# Mutating a nanobody against a Paenibacillus PepSY domain-containing protein

The target is a PepSY domain-containing protein from Paenibacillus: MSELRKEVTEEEVKQIALQHIAQNPSNTFNYHFMSINKSINRYPCWSVIFETRTFNGDLVDGPLVLGIDEYGEIIFIG

The starting nanobody, numbered sequentially like the target: QVQLQESGGGLVQAGGSLRLSCAAAGRTDSINAMGWFRQAPGKEREFVGTMRLSDGRTYYADSVKGRFIISRDNAKNTVYLQMNSLKPEDTAVYYCAAIVFDRSEGVFEFYWGQGTQVTVSS

Modelled complex:
Amino acid sequence: MSELRKEVTEEEVKQIALQHIAQNPSNTFNYHFMSINKSINRYPCWSVIFETRTFNGDLVDGPLVLGIDEYGEIIFIG
Amino acid sequence: QVQLQESGGGLVQAGGSLRLSCAAAGRTDSINAMGWFRQAPGKEREFVGTMRLSDGRTYYADSVKGRFIISRDNAKNTVYLQMNSLKPEDTAVYYCAAIVFDRSEGVFEFYWGQGTQVTVSS
């Protein structure tokens, strides 16, 4: 009997996004967590938003946004 | 609004190849990514792959990595899915998606095509 697919919590989504950032560092920028939101339109999707800063801490044009589905899969990085 | 039109579905033998197309119309300058999702009978719609339109970077589900390739024709606002080494498990309705980031609400909005059937016979 296969298990039902469990929806991820907001905290789990945040950790997935943070783990992705840690595993995929930039040679140019640091990414700082800014906010997390969930879309309620036609396809449920979490948006995890990171500020983009230089290594000196200066805010640059951004943000970096990860789209993560209800089951924890990263489906878009913008 | 964004309108999407898929084409290219059909019946193909296992091990074969098929290429899907998705043409976008409407407010296409606002689209951040385009991609593909699929839904097999009795299953939930699942992620297949997406392309970020600003730089062409692609992201794929593990189940299709190395077999499916997303490409685009910028002049026609069209994204393609090249499906190689097809398996019976790939049988599904394939949906094109356009993904728009709403900066004011901080969320992604999804626009869907009508779907195109892909059937892989053993």

None of these binders was made or tested, and all structures and binding effects are computed predictions.

## The CDR loops

Q: The binder's E105, in CDR3, only grazes the target's N37. What does E105I do?

A: It is predicted to be neutral, so the starting design remains the incumbent, the best so far. Isoleucine makes the same marginal contact, suggesting that the charge contributes little here.

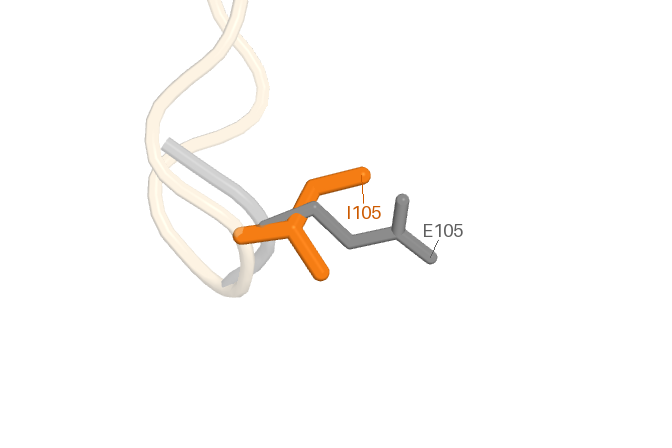
E105I, with no target residue near enough to draw; close-ups show old side chains in gray, new ones in orange and target residues in blue. Only one of the repeated predictions is pictured each time, with dashes for its possible hydrogen bonds; only those that persist from model to model count as bonds in the text.

Q: T50, in the binder's CDR2, hydrogen-bonds to the backbone of target I75. How does T50R fare?

A: The calculation disfavors it and finds no reliable binding arrangement. A long, charged arginine probably cannot fit where a small hydroxyl meets the target's strand.

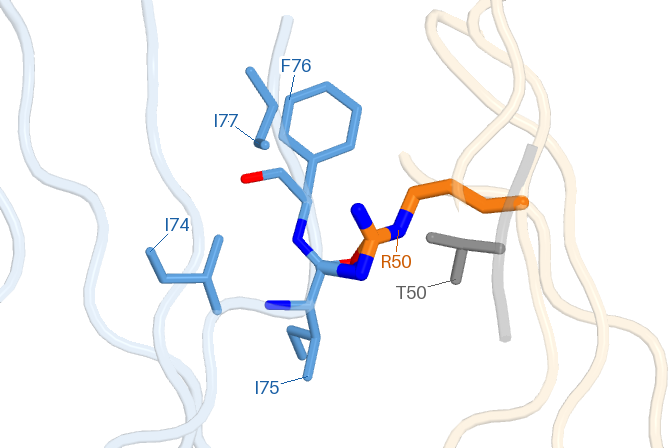
T50R beside target residues I74 to I77.

Q: Binder A33, in CDR1, rests on target F76, and V107, in CDR3, on target S39. What about A33V/V107D?

A: The pair makes no clear predicted difference and is not kept. V33 still meets F76, while D107 finds no stable partner. Other binder contacts shift, with I99 and F110 reaching F76 as N32 and R52 leave it, so gains may offset losses.

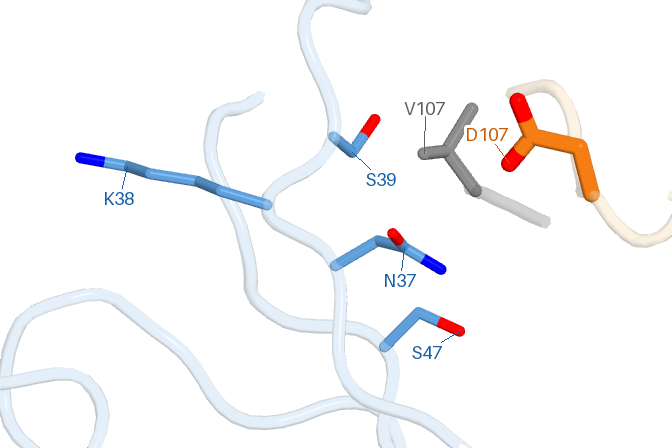
V107D near target N37, K38, S39 and S47.

Q: F108, in the binder's CDR3, lies against target S47, V65, G67 and F76, and its backbone hydrogen-bonds to N41 and S47. What happens with F108L?

A: The modelled interface improves greatly, and this mutant becomes the incumbent. Leucine keeps the V65 and F76 contacts and the backbone bond to S47. Binder I99 also reaches F76, and W112 bonds to the backbone of target R42. A smaller hydrophobic side chain may let the loop settle more comfortably, even though it touches less itself.

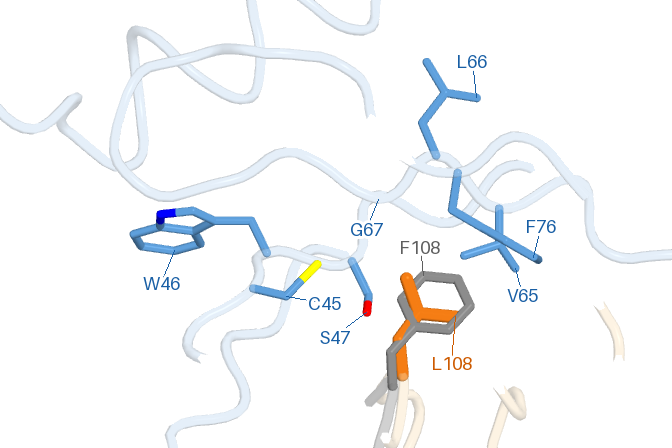
F108L among target S47, V65, G67 and F76.

Q: I99, at the base of the binder's CDR3, now touches target F76. What is the effect of I99K?

A: It is predicted to be strongly deleterious, and the complex can no longer be modelled with confidence. Burying a charge against an aromatic ring, with no acidic partner, is the likely cost.

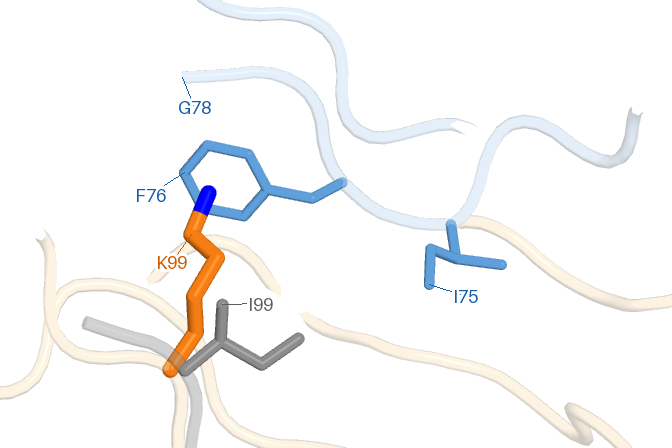
I99K overlaid on the earlier design's pose, with target I75, F76 and G78.

Q: Binder A33 sets its methyl group against target F76. What does A33F bring?

A: This mutant underperforms badly in silico. The ring touches F76 and G78, but binder N32 loses F76, and R52 loses its bond to the backbone of target I77. The added bulk seems to displace its neighbors.

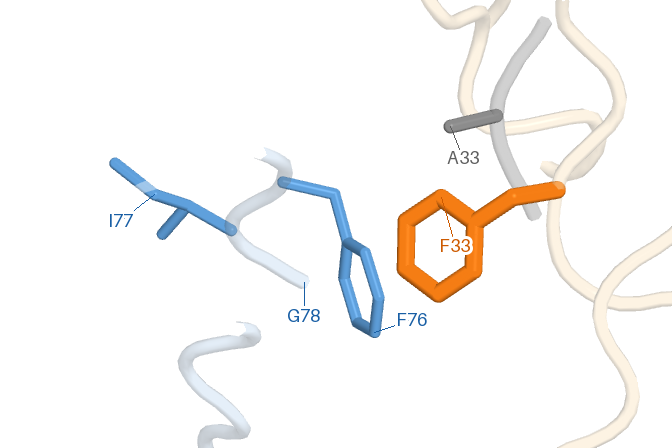
A33F next to target F76, I77 and G78.

Q: Y59, in the binder's CDR2, leans on target I77. How does Y59L compare?

A: It is predicted to strengthen binding and joins F108L in the incumbent. Leucine lies along target I74, I75, F76 and I77. An aliphatic side chain plausibly fits this hydrophobic stretch better than a rigid ring with a polar tip.

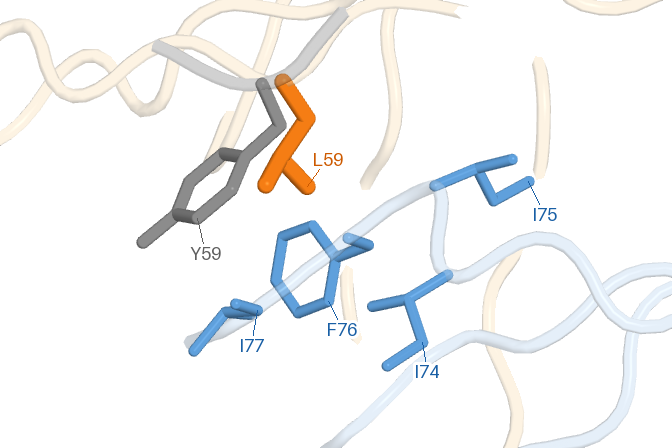
Y59L alongside target residues I74 to I77.

Q: Binder E105 still has only a glancing contact with target N37. Does reversing its charge with E105R matter?

A: The calculation is indifferent, and the incumbent stands. Arginine likewise just brushes N37. With acidic, hydrophobic and basic residues faring alike, this position probably faces mostly solvent.

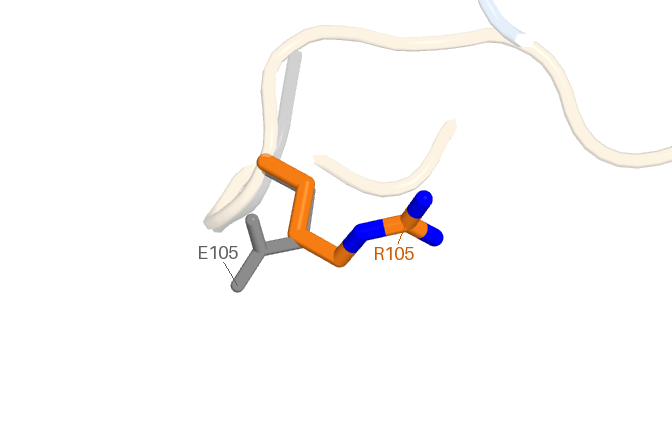
E105R, with no target residue close enough to be shown.

Q: Binder I99 adjoins the ring of target F76. What if I99Y gives it a ring of its own?

A: The modelled interface deteriorates sharply. Tyrosine touches target I75 and F76, but binder F37 loses its contact with I75, and T50 its bond to that residue's backbone. Taken with the lysine result, this suggests a site suited to a compact, nonpolar side chain.

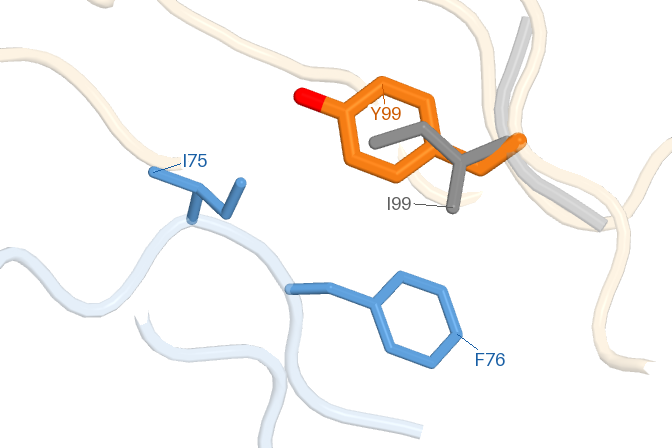
I99Y with target I75 and F76.

## CDR3 and the loops around it

Q: Binder F101 covers target I49 and V65, while E109 has no lasting partner. What comes of F101W/E109S?

A: Together they are predicted to be neutral, and neither is kept. Tryptophan covers the same residues, and serine hydrogen-bonds to target N41. The patch appears to accept a larger aromatic, and the new bond brings no evident net gain.

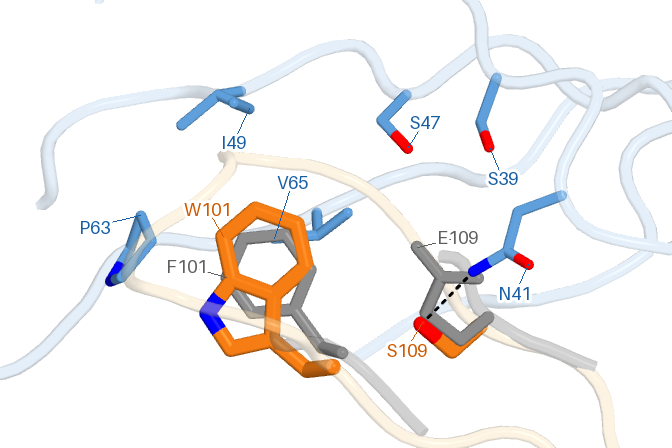
F101W/E109S with target S39, N41, I49 and V65.

Q: Binder A33 remains in contact with target F76. How does A33Y do?

A: It is predicted to weaken binding. Tyrosine touches F76 and I77 and bonds to the I77 backbone, while binder L59 loses target I74. As with phenylalanine, a large ring here probably disturbs the surrounding fit by more than its own contacts repay.

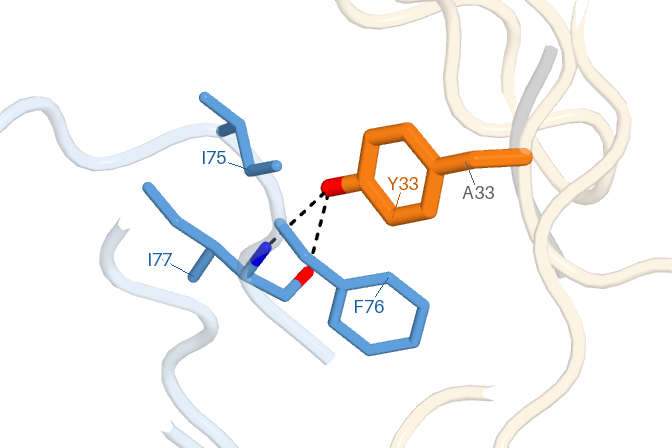
A33Y facing target I75, F76 and I77.

Q: Binder L59 runs along target I74 to I77. Does moving its branch point with L59I change anything?

A: The mutant performs about as well in silico, so leucine stays. Isoleucine touches only F76 and I77. The advantage over tyrosine may therefore owe more to aliphatic character than to reaching I74 and I75.

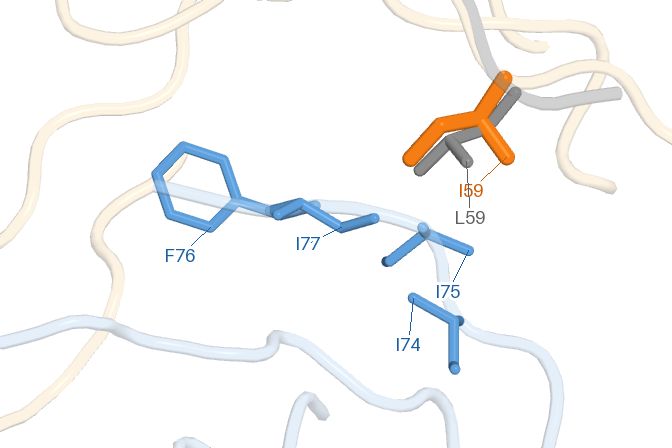
L59I beside target residues I74 to I77.

Q: The ring of binder F101 spans target I49 and V65. What is the outcome of F101I?

A: This mutation is disfavored by the calculation. Isoleucine keeps V65 and picks up F76 but gives up I49, and binder V107 and L108 both lose contact with target S39. Since phenylalanine and tryptophan each reach I49, the patch seems to need a broad aromatic surface.

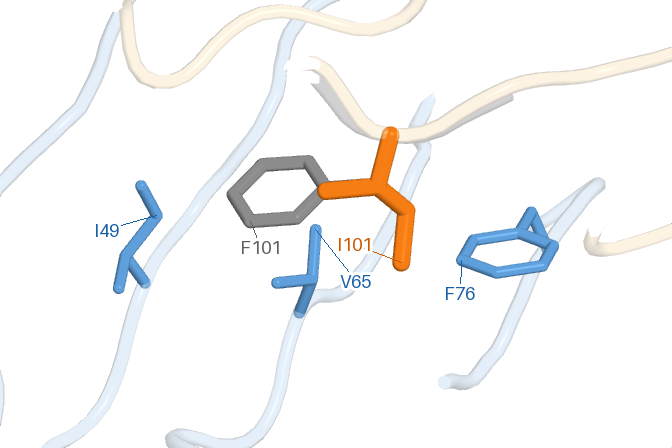
F101I with target I49, V65 and F76.

Q: Binder R57, in CDR2, skims target I77, and R103, in CDR3, forms a salt bridge with target D61. What does R57F/R103S do?

A: The modelled interface holds roughly level, and the incumbent is unchanged. F57 hardly engages I77, and S103 has no consistent contact. The salt bridge appears dispensable, perhaps because water competes for it, although the paired mutation could mask a cost.

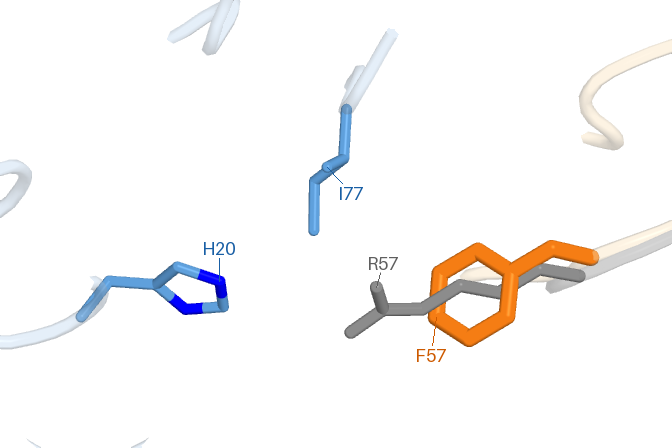
R57F near target H20 and I77.

Q: The backbone of binder G106 hydrogen-bonds to target N37 and S47. What follows from adding a side chain with G106L?

A: The predicted effect is neutral, and glycine stays. The bond to N37 survives, while the one to S47 goes. Leucine adds no packing of its own, so this position seems to work mainly through its backbone.

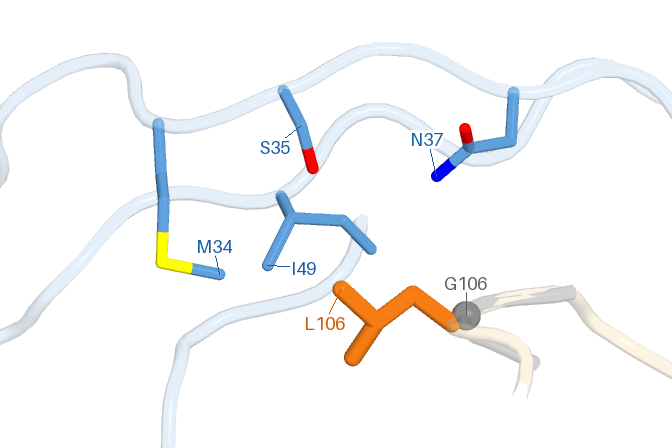
G106L near target M34, S35, N37 and I49.

## The positions around target F76 and N37

Q: Binder R52, in CDR2, hydrogen-bonds to the backbone of target I77, and E105 sits at the fringe of target N37. How does R52M/E105R fare?

A: It outperforms the incumbent in silico, and both mutations are carried forward. Methionine nestles against F76 and I77, R105 stays peripheral, and binder F101 gains target P63. E105R alone was neutral on the same incumbent, which points to R52M, though that was never tried singly. Flexible, nonpolar packing may suit this surface better than a charged hydrogen-bond donor.

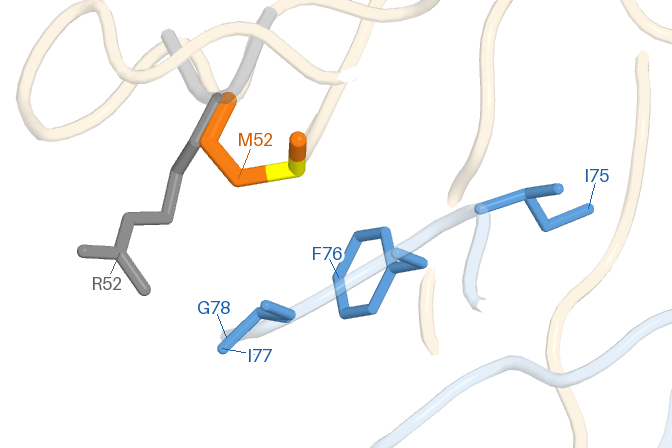
R52M against target residues I75 to G78.

Q: Binder M52 contacts target F76 and I77, while L108 contacts V65 and F76 and bonds to S47 through its backbone. What about M52R/L108I?

A: The pair is predicted to be deleterious. Arginine trades the packing for its former bond to I77. Isoleucine meets target C45 and S47 instead of V65 and F76, and loses the backbone bond. Both changes give up contact with F76, a plausible cause, but their shares cannot be separated.

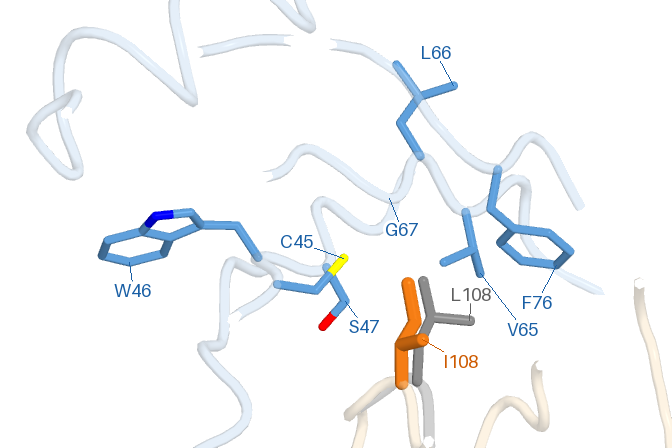
L108I among target C45, S47, V65 and F76.

Q: Binder G106 makes a backbone bond to target N37, and L108 sits against target V65 and F76. What does G106R/L108S yield?

A: The modelled interface deteriorates. Arginine keeps the N37 bond and reaches target M34 and I49. Serine bonds to S47 through both backbone and side chain but leaves V65 and F76. That lost hydrophobic contact may outweigh the gains, though neither mutation was tried alone.

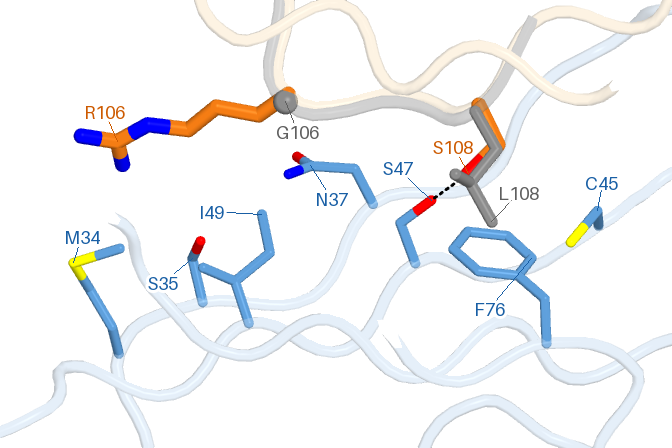
G106R/L108S with target M34, N37, S47, I49 and F76.

## What this target wants from a binder

The best design carries R52M/Y59L/E105R/F108L and is predicted to bind far better than the start, with a confidently modelled interface.

Its sequence is: QVQLQESGGGLVQAGGSLRLSCAAAGRTDSINAMGWFRQAPGKEREFVGTMMLSDGRTLYADSVKGRFIISRDNAKNTVYLQMNSLKPEDTAVYYCAAIVFDRSRGVLEFYWGQGTQVTVSS

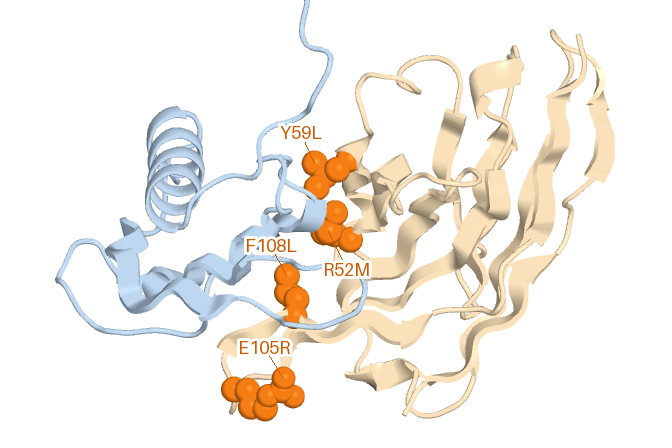
The final complex, with the target in pale blue, the binder in pale orange and the mutated side chains as orange spheres.

The predictions favor close-fitting nonpolar side chains around target F76 and its neighbors I75 and I77. On the binder, that means methionine at 52, leucine or isoleucine at 59, isoleucine at 99 and a small residue at 33. Leucine at 108, touching target V65 and F76, gives the largest modelled gain from one mutation, and 101 prefers an aromatic across target I49 and V65.

Hydrogen bonds frame this core, from binder T50 to the backbone of target I75, and from the binder's backbone at 106 and 108 to target N37 and S47. Binder F37, F110 and W112 surround target Y43 in the model but were never varied. Position 105 is permissive, and 57, 103, 107 and 109 may be too, judging from paired mutations.

The calculations argue against aromatic rings at 33 and 99, long charged side chains at 50 and 99, and shrinking 101 to isoleucine. They also suggest keeping leucine at 108 rather than isoleucine or serine. Extra contacts alone are a poor guide, because several disfavored mutants make new ones while their neighbors lose theirs.